Side-chain swaps in a minibinder against a Pseudomonas DUF2591 protein

The target is a DUF2591 domain-containing protein from Pseudomonas. Its site is formed mainly by strands, with a loop and helical residues alongside, and mixes aromatic, aliphatic and charged side chains.

Target sequence: MSEMIEVKTADLIGAALDWAVAKAEGMRQHTPAGLKHVYWYSGDRCIGIHWQPSTNWSQGGQLIEKYAAMVRGYPNQMYDTLAIARVCCDGALSWSSGATPLIALCRAIAHTRLGKVVQVPKELAQQ

Starting minibinder, 64 residues: MEYLSDENLAIIEEMLPDLAGMTVEEIYEQIRKEMKELGRPFPENPTPDDLIYAAALILEARQR

Predicted complex (target, then binder):
Amino acid sequence: MSEMIEVKTADLIGAALDWAVAKAEGMRQHTPAGLKHVYWYSGDRCIGIHWQPSTNWSQGGQLIEKYAAMVRGYPNQMYDTLAIARVCCDGALSWSSGATPLIALCRAIAHTRLGKVVQVPKELAQQ
Amino acid sequence: MEYLSDENLAIIEEMLPDLAGMTVEEIYEQIRKEMKELGRPFPENPTPDDLIYAAALILEARQR
């Protein structure tokens, strides 16, 4: 069992953020019989070896419709954070920000599903 | 000071519910105050986008 550490949802990025979204989505990992790699699954649907919704638009973009999301790019170059997102789940709204629309979206999903802090494998938080 | 549309005002109030019921002038002053406390730059003549961005930063700080 991997060591878990607590990370504030607003600080999630990269692999740790992608993991948090997988947890929020109820996804599981499994190595099918006769295969060597660990695959991500959503129910019975095989996603593949990589789950990277915070950087892969083909994966992250689908979450916009699922969560009735609003994403907004911010053109002002004076500030470090350039995007905001809002998600809606069961009548609850969650806003987050990030350097890109997908980061903001994924943080908002993790926040609404998992709360202000998330337990993530230590190895992913160091990436 | 630029006009703040009803849509933009609703977004700001949704992000920062404690601002609901304030006048636009009070919202400007509160956001400016909180940005100063965060040590973040904030323009002297903010656009509506500057206000929304600032509100998002304030929200992010409150969530940490």

All structures and binding outcomes described here are computed, and none is measured in a laboratory. Each round makes swaps in the template, meaning the best design so far. Target residues are marked as such, and all others belong to the binder.

Round 1. For Met15 to Trp with Phe42 to Met, the predicted change in binding is a decrease. Met15, in helix 1, rests against target Trp95, while the loop residue Phe42 only grazes target Tyr79. The variant cannot be placed reliably on the target, so its contacts are unknown. An indole may be too bulky at position 15, but the two swaps are not separated. The starting design remains the template.

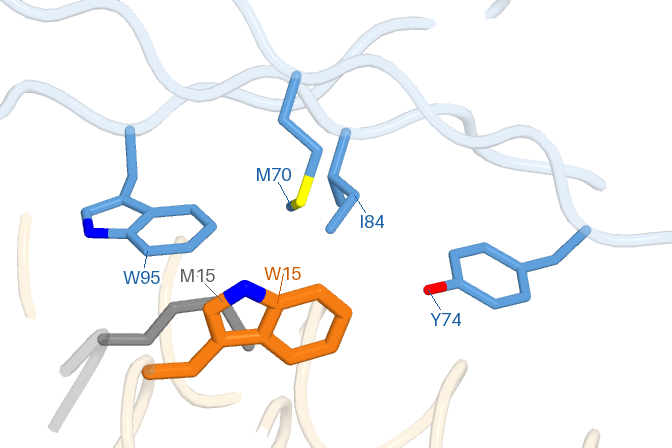
Met15 to Trp beside target Met70, Tyr74, Ile84 and Trp95, with the old side chain gray, the new one orange and target residues blue. These views use one predicted model apiece and draw its polar contacts as dashes; the text follows the consensus of the predictions, so the two can differ.

Round 2. When Arg40 to Lys and Leu57 to Lys enter the template, predicted binding improves. The salt bridge to target Asp80 passes from Arg40 in the loop to Lys57 in helix 3, where leucine has no lasting contact. Asn8 gains a hydrogen bond to target Arg72, while Pro41 and Pro43 lose contacts with the target loop. A helix may hold the positive charge more steadily than a loop does. Both swaps are kept.

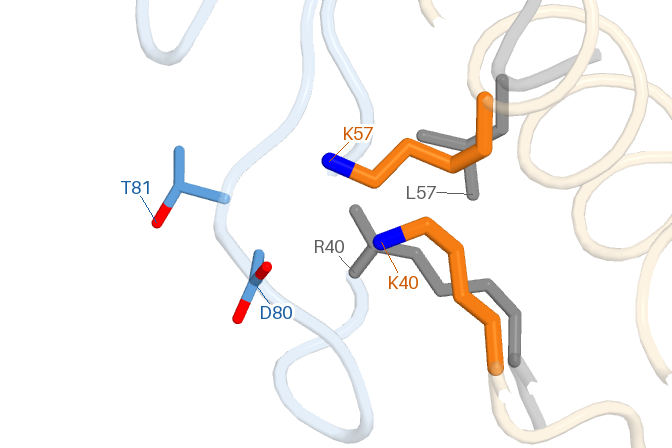
Leu57 to Lys and Arg40 to Lys, with target Asp80 and Thr81.

Round 3. Against the template, Glu14 to Arg with Arg64 to Trp is expected to lose heavily on binding. Glu14 in helix 1 forms a salt bridge with target Arg86, and the terminal Arg64 forms another with target Asp11. Neither replacement can supply the matching charge, and Arg14 would face another arginine, which may be why no dependable binding mode emerges. Both swaps are dropped.

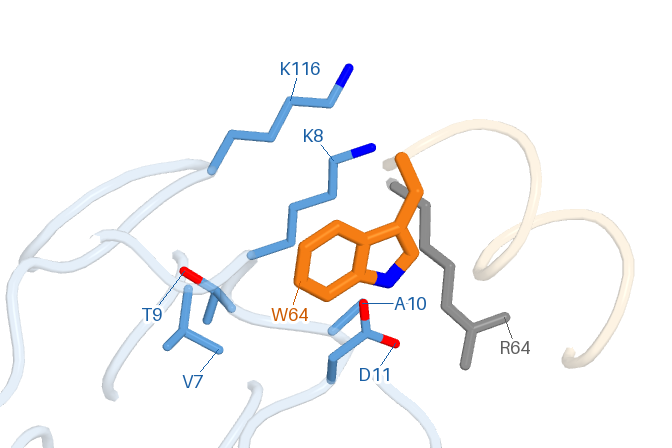
Arg64 to Trp, overlaid on the template's pose, with target Lys8, Asp11 and Lys116.

Round 4. The variant with Ile52 to Thr and Ala56 to Gly is modelled as an improved binder. In helix 3, the nonpolar contact of Ile52 with target Tyr74 becomes a hydrogen bond. Ala56 lies against target Leu82, whereas Gly56 only brushes the surface. Tyr53 and Leu59 gain packing with target Tyr74 and Ser96, respectively, although Glu60 loses its hydrogen bond to target Ser97. The smaller residues may let the helix seat better, and both are kept.

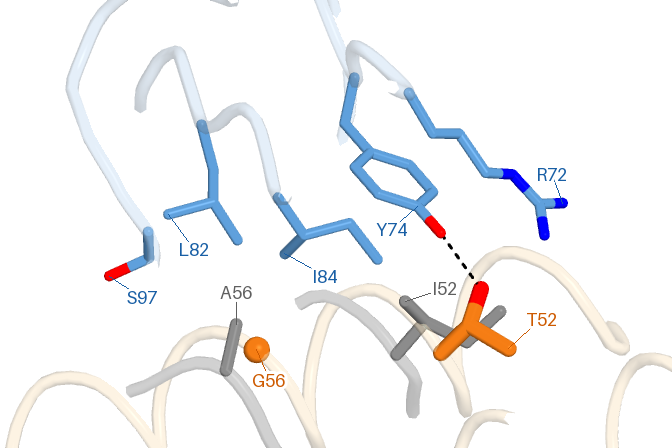
Ile52 to Thr and Ala56 to Gly, with target Tyr74, Leu82, Ile84 and Ser97.

Round 5. For Asn8 to Gln with Glu13 to Lys, the computed change in binding is an increase. Both positions lie in helix 1. The hydrogen bond from Asn8 to target Arg72 disappears, and neither Gln8 nor either residue at position 13 engages the target consistently. The contacts do not explain the gain. Both swaps carry forward.

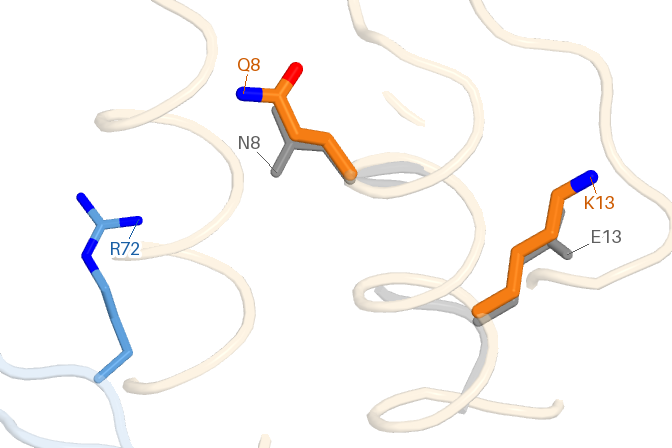
Asn8 to Gln and Glu13 to Lys, with target Arg72.

Round 6. When Glu14 to Ile and Arg64 to Leu are introduced, predicted binding declines sharply, and the variant has no well-defined position on the target. Aliphatic side chains cannot reproduce the salt bridges to target Arg86 and Asp11, or the hydrogen bond from Glu14 to target Trp95. Removing the like charge of Arg64 near target Arg107 apparently does not compensate. The template is unchanged.

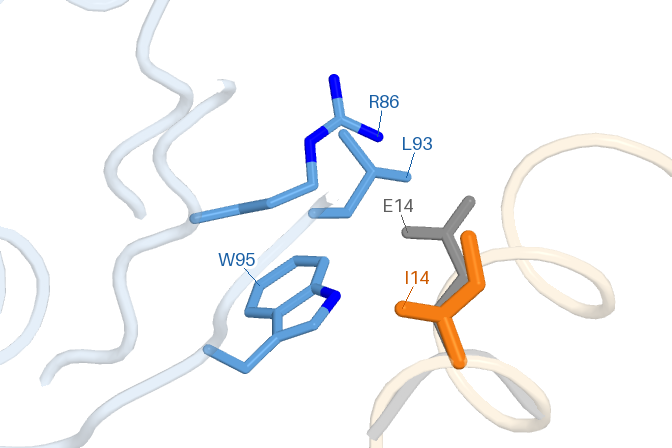
Glu14 to Ile, overlaid on the template's pose, with target Arg86, Leu93 and Trp95.

Round 7. Against the template, Met15 to Phe with Gln63 to Arg is predicted to lose by a wide margin. Met15 fits against target Ile84 and Trp95, and Gln63 in helix 3 hydrogen-bonds to the backbone of that same tryptophan. A rigid ring and a longer, charged side chain may suit these places poorly, though the modelled complex is too uncertain to show this. Neither swap is kept.

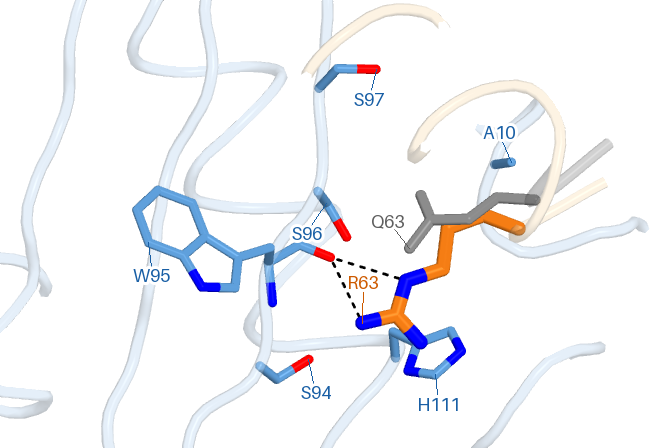
Gln63 to Arg, with target Trp95, Ser96 and His111.

Round 8. The variant with Glu14 to Tyr and Pro41 to Leu is modelled as a severely compromised binder, with no trustworthy placement. In the template, Pro41 in the loop touches target Tyr79, and Glu14 pairs with target Arg86. Tyrosine can hydrogen-bond but lacks the negative charge, a plausible cause, while losing proline may also loosen the loop. The template stands.

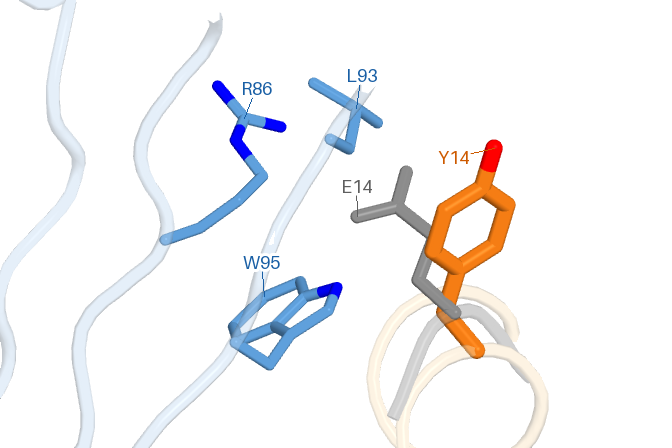
Glu14 to Tyr, with target Arg86, Leu93 and Trp95.

Round 9. For Glu60 to Tyr with Gln63 to Tyr, the predicted change in binding is a large decrease. Glu60 only skims target Leu82 and Ser97, while Gln63 bonds to the backbone of target Trp95. The variant's contacts cannot be assigned, but two aromatic rings may crowd this end of helix 3. Both swaps are discarded.

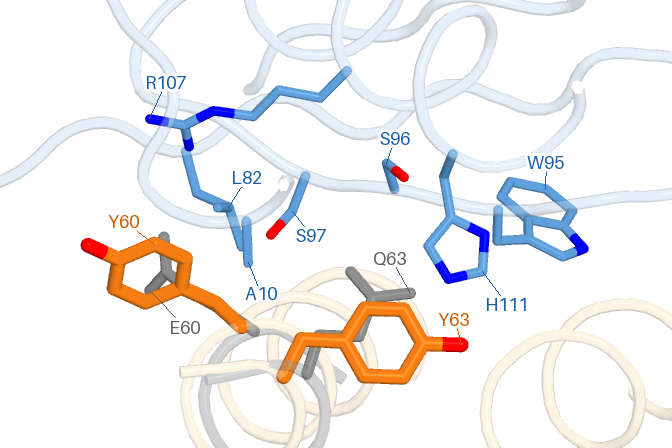
Gln63 to Tyr and Glu60 to Tyr, with target Leu82, Trp95, Ser97 and His111.

Round 10. When Glu14 to Arg and Met15 to Phe are introduced together, predicted binding falls steeply, and no credible complex results. Both original residues lie against target Trp95, and the charge reversal would also oppose target Arg86. Each swap has fared badly with another partner, in rounds 3 and 7, which casts suspicion on both without isolating either. The template is retained.

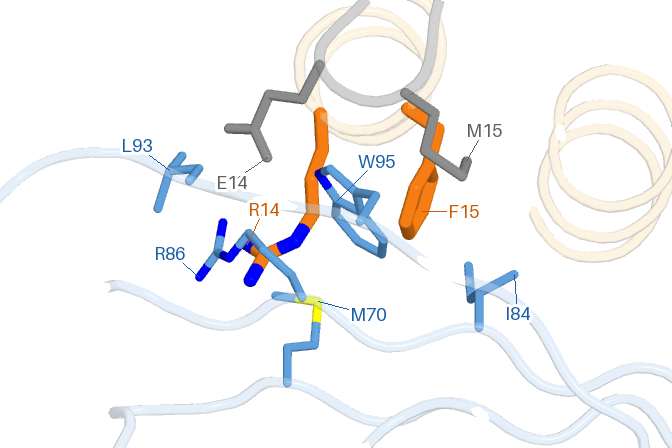
Met15 to Phe and Glu14 to Arg, overlaid on the template's pose, with target Ile84, Arg86 and Trp95.

Round 11. Against the template, the combination of Pro41 to Leu, Asp49 to Gln and Gln63 to Met is expected to lose heavily. Leu41 gives up target Tyr79 for a glancing contact with target Met78. Gln49, in helix 3, leans on target Tyr74 and lacks the salt bridge from Asp49 to target Arg72. Met63 meets target His111 but loses the hydrogen bond to the backbone of target Trp95. The new packing seems a poor exchange for these polar links, and no swap is kept.

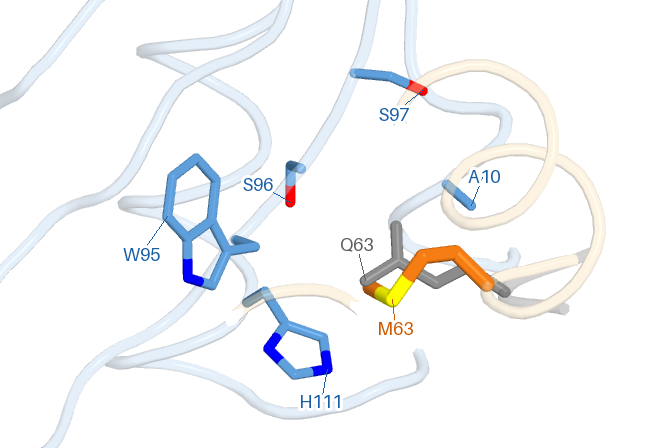
Gln63 to Met, with target Trp95, Ser96 and His111.

Round 12. The variant with Thr52 to Ile and Glu60 to Asn is computed to be a much weaker binder. Ile52 again touches target Tyr74 without hydrogen-bonding to it. Asn60 trades the faint contacts of glutamate for a hydrogen bond to the backbone of target Ala10, and the Gly56 backbone gains one to target Ser97. Read with round 4, the loss suggests that the Thr52 hydroxyl matters, although Asn60 may share the blame. The template stays.

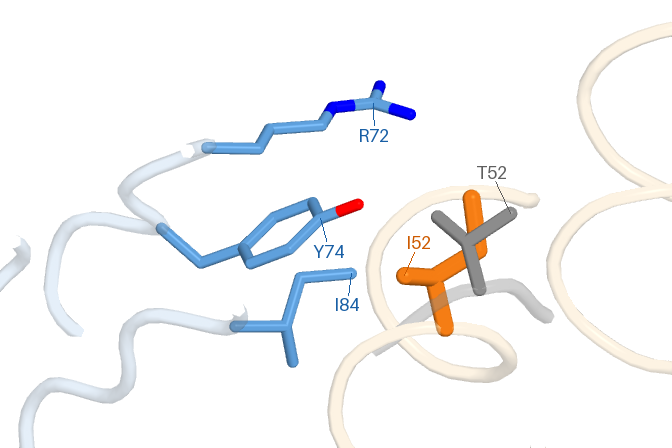
Thr52 to Ile, with target Arg72, Tyr74 and Ile84.

Round 13. For Met15 to Leu with Tyr53 to Met, the predicted change in binding is a large decrease, and the variant's placement is unresolved. Tyr53 in helix 3 contacts target Tyr74 and Leu82 and hydrogen-bonds to the backbone of target Asp80. Methionine offers neither its ring nor its hydroxyl. Branched Leu15 may also conform less well than flexible methionine to target Ile84 and Trp95. Both swaps are dropped.

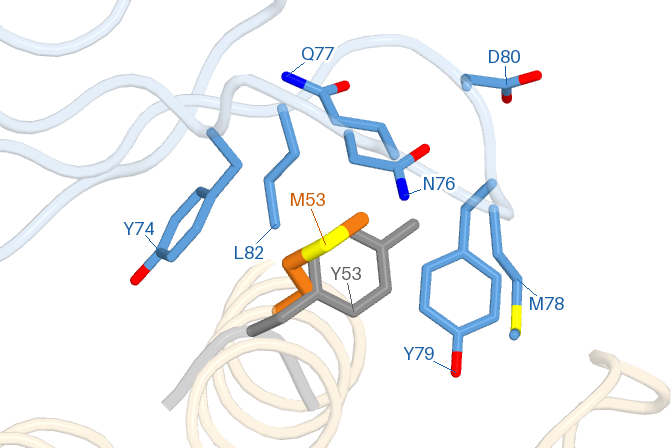
Tyr53 to Met, with target Tyr74, Asp80 and Leu82.

Round 14. When Tyr53 to Phe and Lys57 to His enter the template, predicted binding declines greatly. Phe53 still packs around target Tyr74, and His57 lies against target Tyr79 and Leu82. However, the hydrogen bond and salt bridge to target Asp80 are both gone, and Asp50 replaces Thr52 as the hydrogen-bond partner of target Tyr74. Packing appears unable to substitute for a polar hold on the target aspartate. Neither swap is kept.

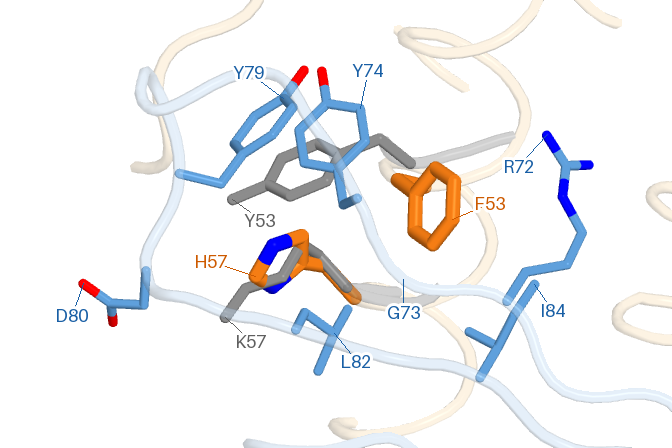
Tyr53 to Phe and Lys57 to His, with target Tyr74, Tyr79, Asp80 and Leu82.

Round 15. Against the template, the combination of Phe42 to Leu, Asp49 to Asn and Asp50 to Gln is predicted to win on binding. Leu42 in the loop and Gln50 in helix 3 both reach target Met78, where their predecessors have no stable contact. Asn49 converts the salt bridge with target Arg72 into a hydrogen bond and adds packing with target Tyr74. Lys40 packs against target Tyr79, and the Pro41 backbone hydrogen-bonds to it. Fuller coverage of the target loop probably contributes, and all three swaps carry forward.

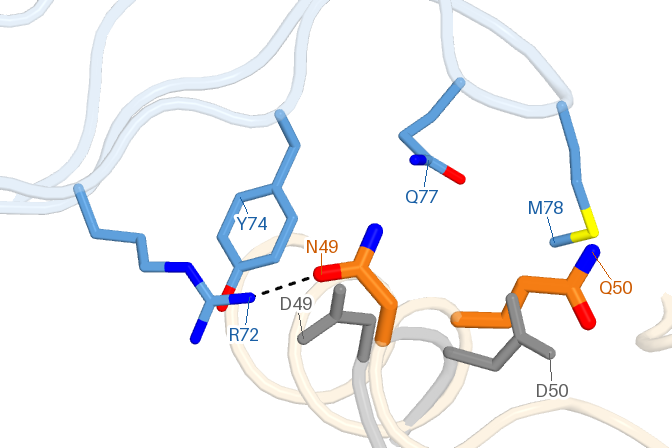
Asp49 to Asn and Asp50 to Gln, with target Arg72, Tyr74, Gln77 and Met78.

Round 16. The variant with Met15 to Trp, Lys57 to Arg and Leu59 to Thr is modelled as a far poorer binder, without a reliable bound arrangement. Met15 and Leu59 meet target Trp95 from helices 1 and 3, so enlarging one and shortening the other may spoil their joint fit. Arg57 keeps the charge that pairs with target Asp80 but changes its shape, and its share in the loss is unknown. The template is unchanged.

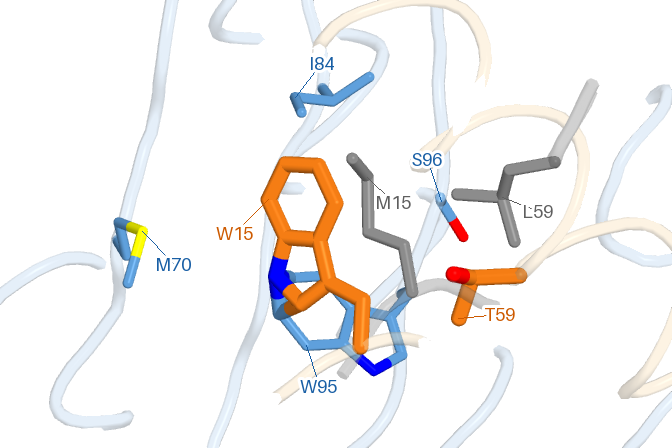
Met15 to Trp and Leu59 to Thr, with target Met70, Ile84, Trp95 and Ser96.

Round 17. For Glu14 to Asp with Glu60 to Tyr, the computed change in binding is a large decrease. Asp14 keeps its contacts with target Trp95 but loses the salt bridge to target Arg86, presumably because it is one methylene shorter. Tyr60 removes a like charge near target Asp80, touches target Ala10 and hydrogen-bonds to target Asp11. Reach therefore seems to matter at position 14, although Tyr60 also features in the loss of round 9. Neither swap is kept.

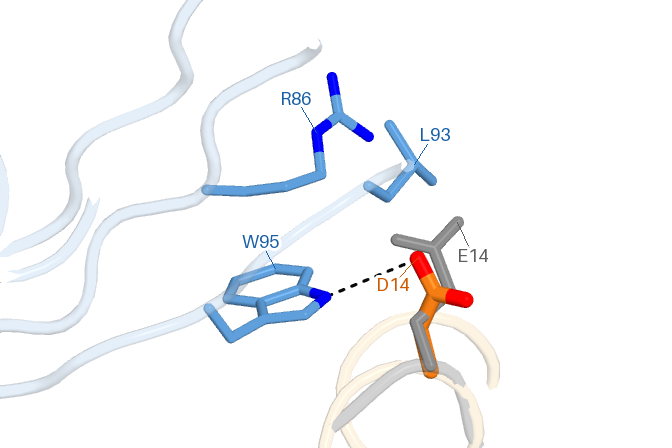
Glu14 to Asp, with target Arg86, Leu93 and Trp95.

The best design overall is that of round 15, which accumulates the swaps of rounds 2, 4, 5 and 15. It has a confidently modelled interface and is predicted to bind far better than the start.

Final sequence: MEYLSDEQLAIIKEMLPDLAGMTVEEIYEQIRKEMKELGKPLPENPTPNQLTYAAGKILEARQR

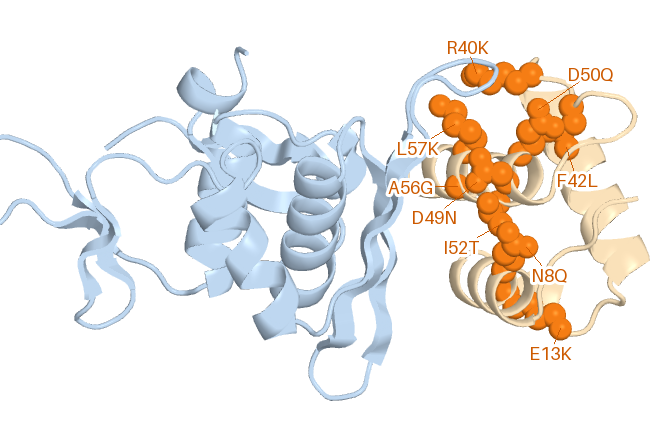
The final complex, with the target pale blue, the binder pale orange and side chains that differ from the start as orange spheres.

The predictions favor a binder that surrounds target Trp95 with medium-sized nonpolar side chains, namely Ile11, Met15 and Leu59. Around these they favor salt bridges from Glu14, Lys57 and Arg64 to target Arg86, Asp80 and Asp11, respectively. Helix 3 does best with hydrogen-bonding side chains: Asn49 for target Arg72, Thr52 for target Tyr74, Tyr53 for target Asp80 and Gln63 for the backbone of target Trp95. Glycine is accepted at position 56, and Pro41, Leu42 and Gln50 help cover target Met78 and Tyr79.

Because swaps always come in groups, each preference is an inference. With that caution, the predictions disfavor reversing, removing or shortening the acid at position 14, placing aromatic or branched residues at 15 or tyrosine at 60, and exchanging the polar contacts at 52, 53, 57, 63 and 64 for packing alone.